Designing a minibinder against a PC4 C-terminal domain-containing protein

The target is the transcriptional coactivator p15 (PC4) C-terminal domain-containing protein from an Omnitrophica bacterium.

Target sequence: MILDENPKITDGEKLPLDKSLKVLRYRTIKKNAGLGWWSAVVLLEDHEKKQVCFYRWRKKKGDWKRDKKLPFKSSKDWLVIKEAVESFLGGLDEQE

Starting binder sequence: NEENLSESERIAYRKYIARKAYILLDFILFFVALDEGLSKKEKERIRKKLEKKMEELKKFIESQ

Structure prediction before any mutation:
């Protein structure tokens, strides 16, 4: 879905991220609290440098813990990667 | 940026891109595994195709 440029974080919506990271925007991709998985795309600022990160969290003992992070610091790099992955995903439609 | 890179720098950049593509495919594979609208058979077919591409990327990443 389309990312919102005016995200806000409340205590009930607080992302499980290091407090040194400044979240500018985020959007949950998929969250399944029963299975304990949460994935989101986050626009953040780390040491005054903006980046877009894909995160996946796993719930352990009631707490969300980071499972995987994928940062993009350059839109040019994202476009290259996006085109490559879309090509791979197009192969799914070709069915054996 | 790519225009001024040596061959070894171009290879390093391609490996950098391949690593990010690999991880992004892992995210997608995970979404597929948890998808409640796909049958077990469809999940398996998609998983095999994506894992094949991920293995190709891994071989390139690890090559010299």
């Amino acid at each position: 879905m389309i990312l919102d440029e005016n995200p806000k974080i409340t205590d009930g919506e607080k992302l499980p991220l290091d407090k040194s990271l400044k979240v500018l925007r985020y959007r949950t991709i998929k969250k399944n609290a029963g299975l304990g998985w949460w994935s989101a795309v986050v626009l953040l600022e780390d040491h005054e440098k903006k980046q877009v990160c894909f995160y996946r969290w796993r719930k352990k003992k009631g707490d969300w813990k980071r499972d995987k992070k994928l940062p993009f610091k350059s839109s040019k790099d994202w476009l290259v990667i996006k085109e490559a992955v879309e090509s791979f995903l197009g192969g799914l439609d070709e069915q054996e | 940026n790519e225009e001024n890179l040596s061959e070894s720098e171009r290879i390093a950049y391609r490996k950098y891109i391949a690593r990010k593509a690999y991880i992004l495919l892992d995210f997608i594979l995970f979404f597929v595994a948890l998808d409640e609208g796909l049958s077990k058979k469809e999940k398996e077919r998609i998983r095999k195709k994506l894992e094949k591409k991920m293995e190709e990327l891994k071989k390139f990443i690890e090559s010299q």

All structures and binding effects here are computational predictions that only experiments could confirm.

1. Q: What happens when the binder's first helix receives I17V and L34I?
A: The pair is predicted to be neutral. The shorter V17 still touches target V80 and I81 but no longer D77, while residue 34 trades target W37 for K30. Target D77 also loses a hydrogen bond from binder Y13 and gains a salt bridge from binder K20, so gains and losses may cancel. The starting design remains the parent sequence, the best so far, on which the next variant is built.

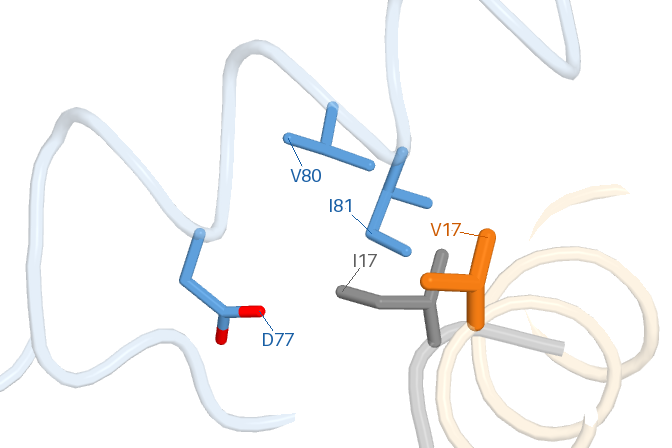
I17V beside target D77, V80 and I81, with the old side chain gray, the new one orange and target residues blue. In every panel, a dashed line is a polar contact in that particular model; a bond that most other predictions lack is treated as absent in the text.

2. Q: How does E36P, in a binder loop, affect binding?
A: It is predicted to leave binding essentially unchanged. Neither glutamate nor proline makes lasting contact with the target, and the loop apparently accepts proline's restricted backbone. The change is not kept.

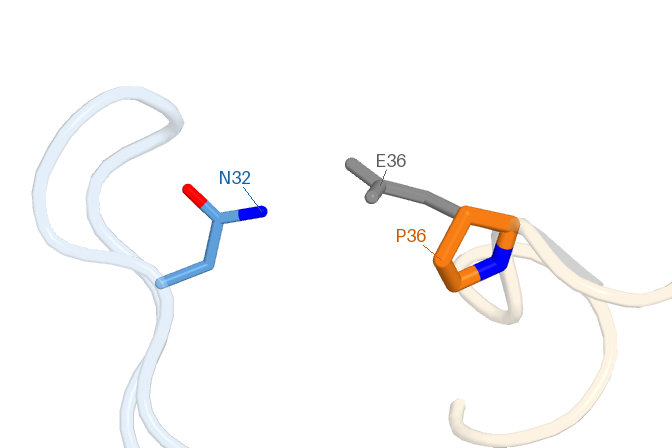
E36P shown with target N32.

3. Q: What does I23F do in the binder's first helix?
A: This change is predicted to impair binding. I23 lies against target strand residues K68 and L70, whereas F23 touches only L70, which binder F27 now also reaches. The rigid ring may fit poorly here, though the contacts alone do not establish the cause. The parent sequence keeps I23.

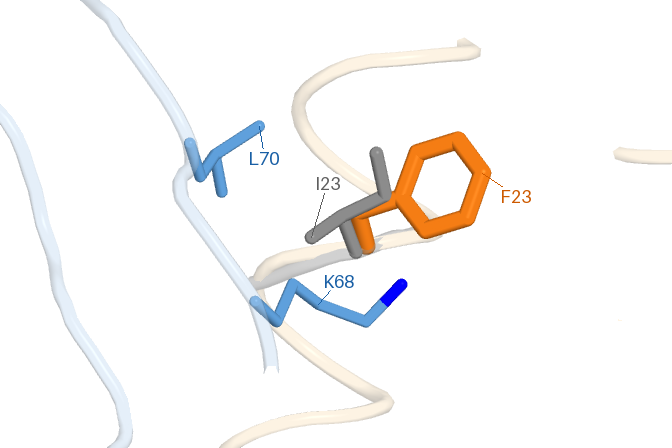
I23F next to target K68 and L70.

4. Q: What is the effect of A21I in the same helix?
A: A21I is predicted to improve binding. Alanine only grazes I81 and V85 on the target's helix, while isoleucine packs against I81. Filling that space with a larger hydrophobic side chain probably outweighs the loss of binder I17's contact with target V80 and of binder K49's hydrogen bond to the target G91 backbone. This variant becomes the parent sequence.

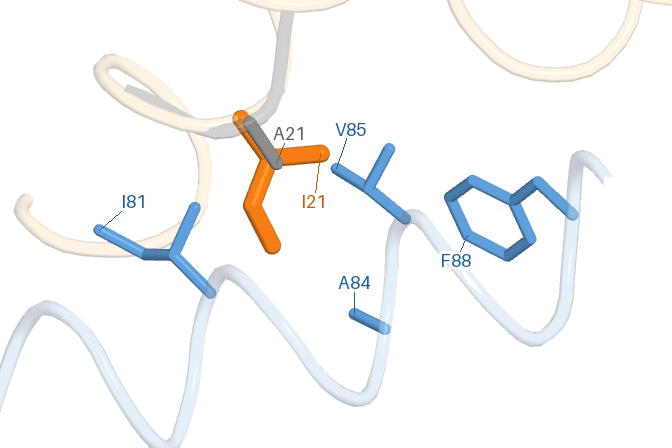
A21I with target I81, A84, V85 and F88.

5. Q: How does the binder fare with L25F in its first helix and R45E in its second?
A: Together they are predicted to be deleterious. F25 retains leucine's partners, target V85 and F88, but neighboring binder L24 loses V85, perhaps displaced by the ring. E45 gives up arginine's hydrogen bond to the target L92 backbone and reverses the charge near the target's acidic tail. Either change could be responsible, and neither is kept.

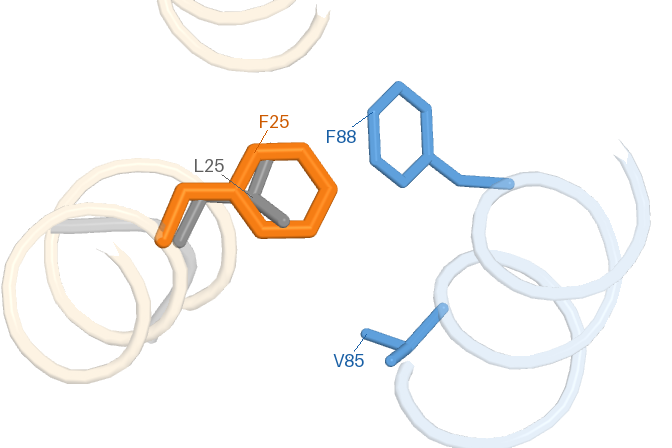
L25F against target V85 and F88.

6. Q: What follows from combining I23Q in the first helix with L50F in the second?
A: The combination is predicted to be beneficial. L50 hardly reaches target L89 and L92, but F50 packs against both and against F88, plausibly filling a hydrophobic patch. Q23 keeps target L70 and loses K68, as F23 did, so that loss alone is unlikely to explain the I23F result.
Elsewhere, binder I21, F27 and F31 pick up target A84, S39 and K30, respectively. Binder K20 loses target L70, and binder D26 loses its packing against target K68 and its salt bridge to R56. The credit cannot be divided between the changes, and both enter the parent sequence.

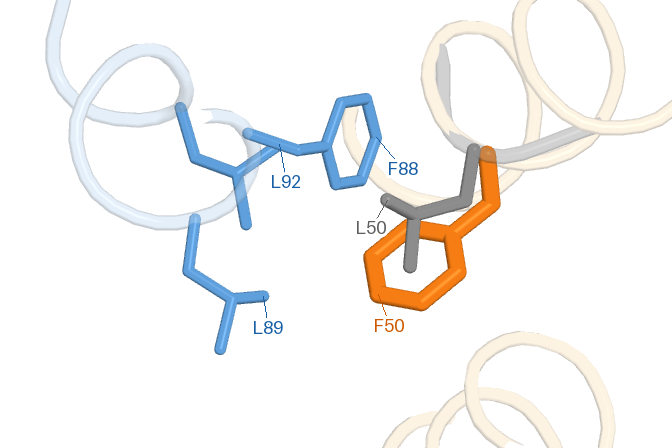
L50F among target F88, L89 and L92.

7. Q: What about D26W in the first helix together with K53V in the second?
A: This variant is predicted to impair binding severely. D26 only brushes target K68, and the bulky W26 finds no steady partner. V53 touches target F88 as lysine did, but binder F50 loses F88, binder L24 loses target V85, and binder K49 loses a hydrogen bond to the target E94 backbone. Valine's low helix propensity might unsettle the second helix, though tryptophan could also be at fault. Both changes are discarded.

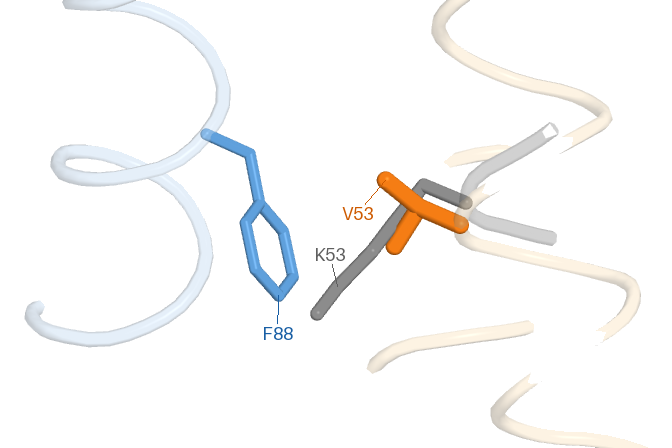
K53V beside target F88.

8. Q: How does the binder respond to R45Q in its second helix?
A: The change is predicted to be neutral. Glutamine has no stable target contact, so arginine's hydrogen bond to the target L92 backbone appears dispensable. The earlier cost of L25F with R45E therefore more likely arises from the ring or the negative charge than from losing this bond. R45 stays.

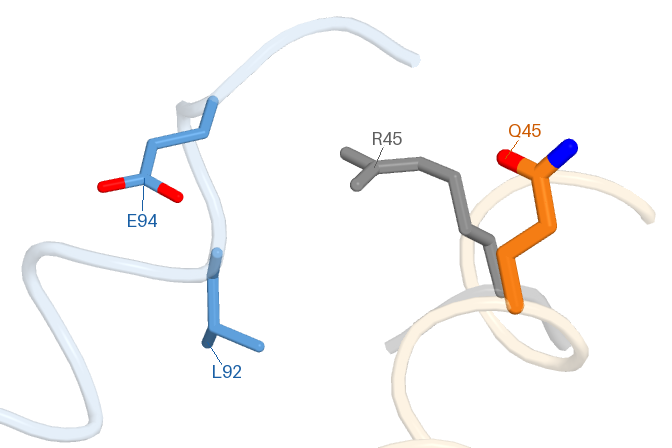
R45Q near target L92 and E94.

9. Q: What results from F30I in the first helix and F50L in the second?
A: The pair is predicted to be strongly deleterious. I30 preserves phenylalanine's contacts with target W37 and R56, but L50 holds only target L92, giving up F88 and L89. Other contacts appear, from binder I21, D26 and I46 to target F88, K68 and L92, respectively, without making up the loss. The pattern suggests that F50 matters, although F30I may contribute. The parent sequence retains both rings.

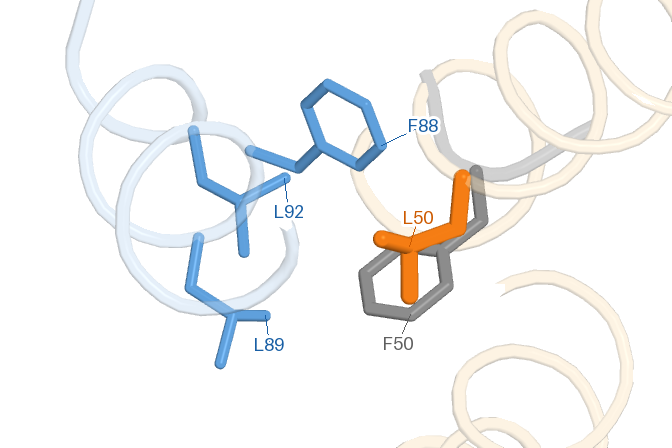
F50L with target F88, L89 and L92.

10. Q: What does I21P do in the first helix?
A: It is predicted to impair binding drastically. I21 rests on target I81 and A84, whereas the proline variant yields no reliable bound structure. Proline lacks the backbone NH needed for helical hydrogen bonding and probably distorts the binder's main contact helix. I21 is retained.

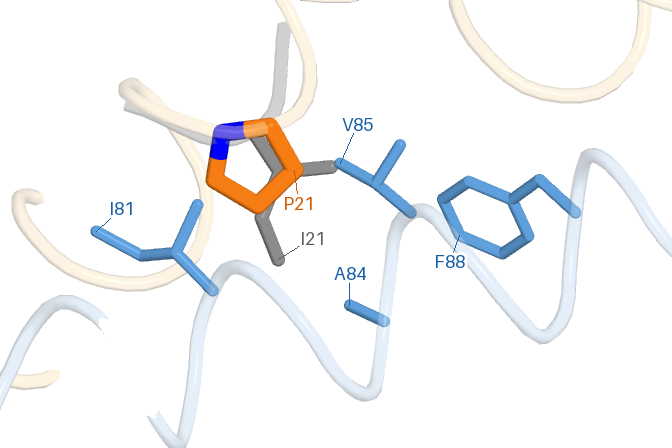
I21P shown with target I81, A84, V85 and F88.

11. Q: How does K49Y in the second helix affect the interface?
A: Binding is predicted to stay about the same. Lysine touches target L92 and hydrogen bonds to the E94 backbone. Tyrosine instead bonds to the target F88 backbone and lies against F88, G91, L92 and Q95. However, binder F50 loses target L92 and binder L24 loses target V85, so the new contacts may simply replace existing ones. The change is not adopted.

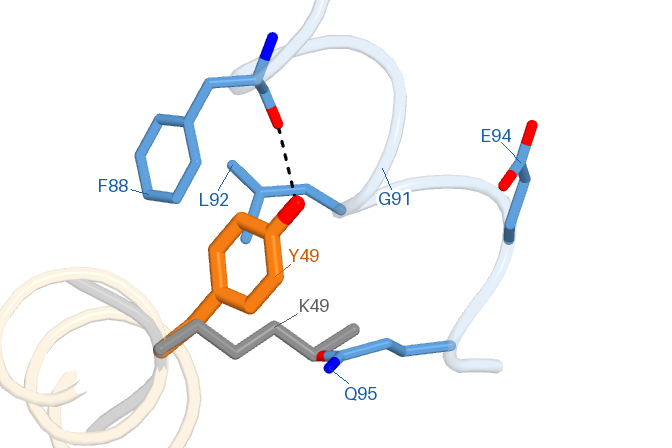
K49Y with target F88, G91, L92, E94 and Q95.

12. Q: What happens with Y13M in the first helix and K53I in the second?
A: These changes are predicted to be highly deleterious. Y13 packs against and hydrogen bonds to target D77; methionine has no hydroxyl and loses that contact, and binder Y16's bond to D77 disappears too. I53 still touches target F88, which binder I21 now also reaches, but binder F27 loses target S39 and binder K49 loses its bond to target E94.
Both variants with a beta-branched residue 53 fare badly, yet each carries a second change, so the cause stays unresolved. The parent sequence is unchanged.

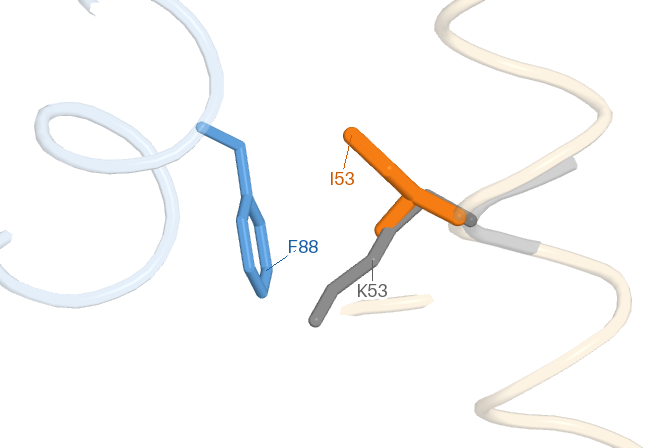
K53I next to target F88.

13. Q: What is the effect of F27Y in the first helix?
A: The added hydroxyl is predicted to improve binding. The ring stays against target F54 and Y55, exchanges S39 for I29, and now hydrogen bonds to the Y55 backbone. Satisfying a backbone polar group on the target's sheet while preserving aromatic packing likely explains the gain. Binder D26 also forms a salt bridge with target K68, while binder L34 loses target W37. Y27 joins the parent sequence.

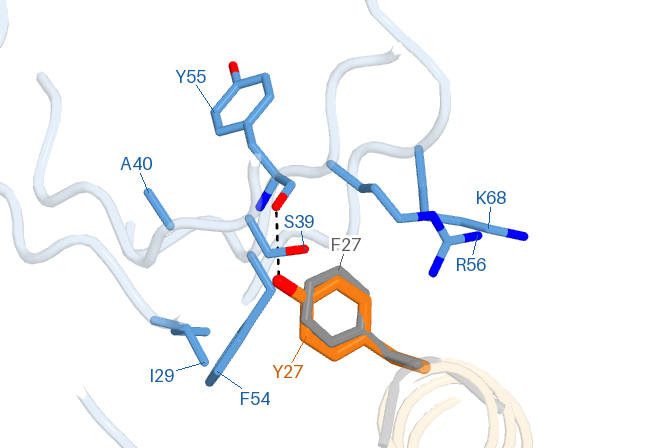
F27Y with target I29, S39, A40, F54, Y55, R56 and K68.

14. Q: How do L25R in the first helix and F50S in the second affect the complex?
A: They are predicted to impair binding greatly. In the parent sequence, L25 covers target V85 and F88, and F50 covers target F88, L89 and L92. The variant has no dependable binding geometry. A charge and a small polar side chain both seem ill suited to this hydrophobic surface, though their effects cannot be separated. Neither is carried forward.

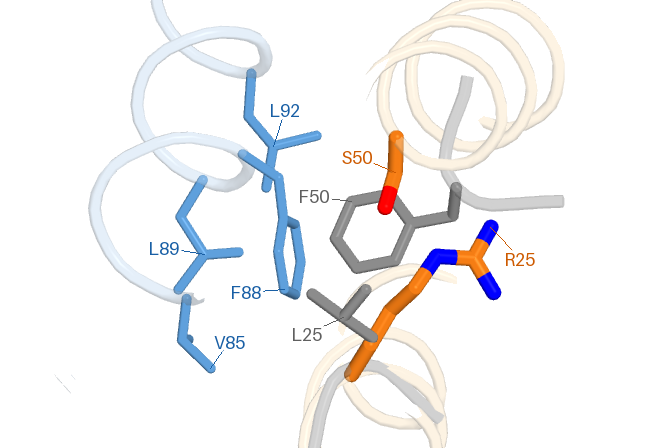
F50S and L25R with target V85, F88, L89 and L92.

15. Q: What does Y27N do in the first helix?
A: Y27N is predicted to be severely deleterious. Tyrosine's packing against target I29, F54 and Y55 and its backbone hydrogen bond give way to a glancing contact with target R56. Binder D26 loses its salt bridge to target K68, although binder L34 regains target W37. Asparagine can hydrogen bond but presumably lacks the reach and ring surface this site needs. Y27 stays.

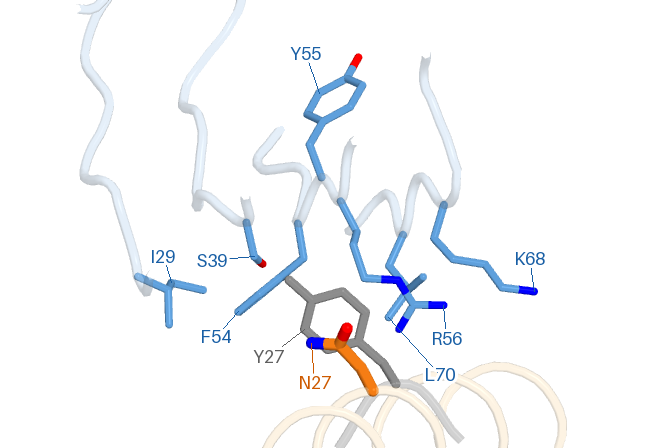
Y27N with target I29, S39, F54, Y55, R56, K68 and L70.

16. Q: How does the binder respond to F31M in its first helix?
A: The change is predicted to be neutral. F31 contacts target I29, K30 and S39, while methionine keeps only I29. Binder L34 again touches target W37, and the salt bridge from binder D26 to target K68 is lost. A flexible hydrophobic side chain seems sufficient here, but the parent sequence keeps F31.

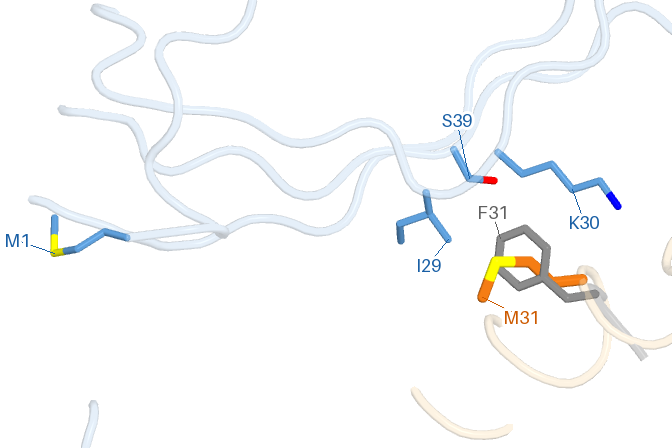
F31M near target M1, I29, K30 and S39.

17. Q: What follows from Q23L in the same helix?
A: It is predicted to have no appreciable effect on binding. Both side chains rest on target L70, so this position seems indifferent to polarity. That also hints, without proving it, that L50F drives the earlier gain shared with I23Q. Q23 remains.

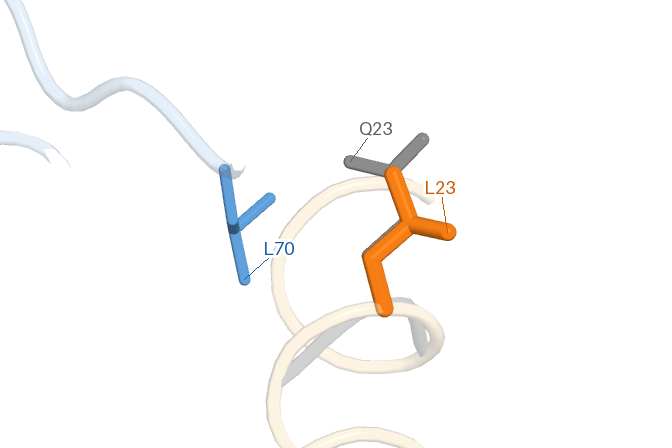
Q23L beside target L70.

18. Q: What results from L24I and I28D, both in the first helix?
A: The pair is predicted to impair binding sharply, and no trustworthy bound arrangement emerges. L24 normally nestles among target L70, F72, W78 and V85, and I28 lightly touches target V85 and L89. Isoleucine's different branching may spoil the fit at 24, and aspartate would bring a charge to a nonpolar surface. Either could account for the result, and both are dropped.

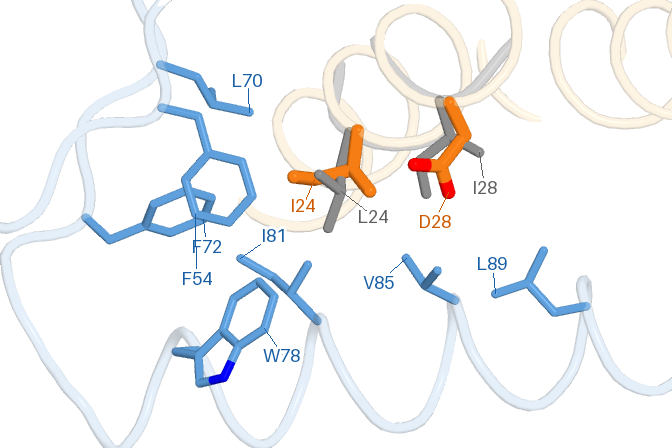
L24I and I28D with target F54, L70, F72, W78, I81, V85 and L89.

19. Q: What is the effect of F31Y in the first helix?
A: This variant is predicted to be neutral. Tyrosine still packs against target S39 and adds a hydrogen bond to it, but loses phenylalanine's contacts with target I29 and K30. The bond may merely offset the lost packing. The parent sequence stands.

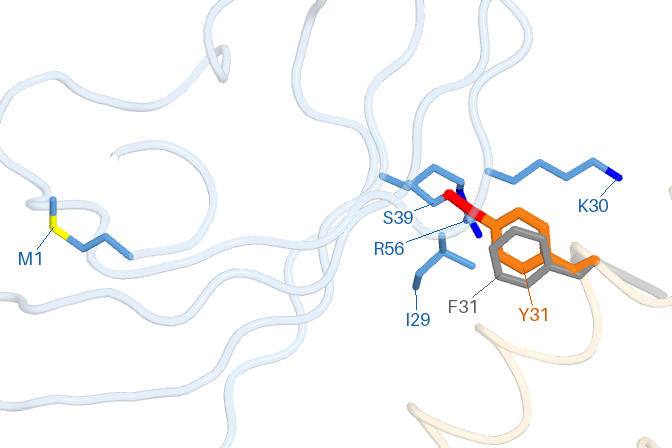
F31Y with target M1, I29, K30, S39 and R56.

The best design overall is the one from variant 13, carrying A21I, I23Q, F27Y and L50F. It is predicted to bind far better than the starting design, with a confidently modelled interface.

Final binder sequence: NEENLSESERIAYRKYIARKIYQLLDYILFFVALDEGLSKKEKERIRKKFEKKMEELKKFIESQ

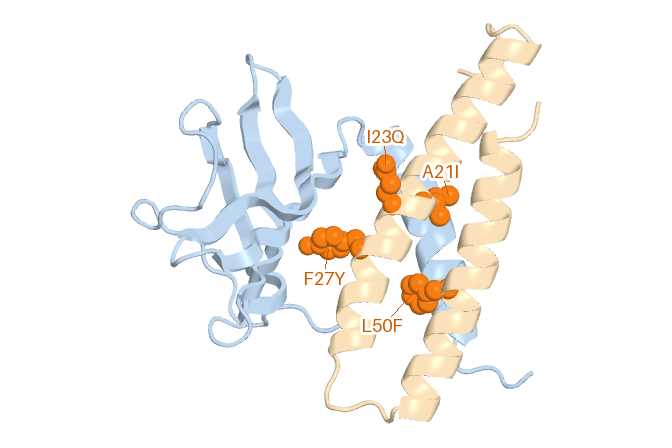
The whole final complex, with the target pale blue, the binder pale orange and the side chains that differ from the start as orange spheres.

The predictions favor a binder that covers the target's hydrophobic helical surface and reaches onto the adjoining sheet. On the helical side, they favor isoleucine over alanine at binder position 21, against target I81 and A84. Binder L24 sits among target L70, F72, W78 and V85, binder L25 covers V85 and F88, and binder F50 spans F88, L89 and L92, although the evidence for these residues comes from paired changes.

On the sheet, the predictions favor tyrosine at binder position 27, combining ring packing with a hydrogen bond to the target Y55 backbone. Binder F30 against target W37 and R56, binder Y13 and Y16 bonding to target D77, and binder K53 against target F88 complete the main modelled contacts, with their individual worth unresolved. There is more freedom at binder positions 23 (glutamine or leucine), 31 (phenylalanine, methionine or tyrosine), 36, 45 and 49.

The predictions disfavor proline at binder position 21, phenylalanine at 23 and asparagine at 27. With less certainty, they argue against charged or small polar residues at 25, 28 and 50, and beta-branched residues at 53. Above all, they favor additions that fill space or make a hydrogen bond while preserving the packing already in place.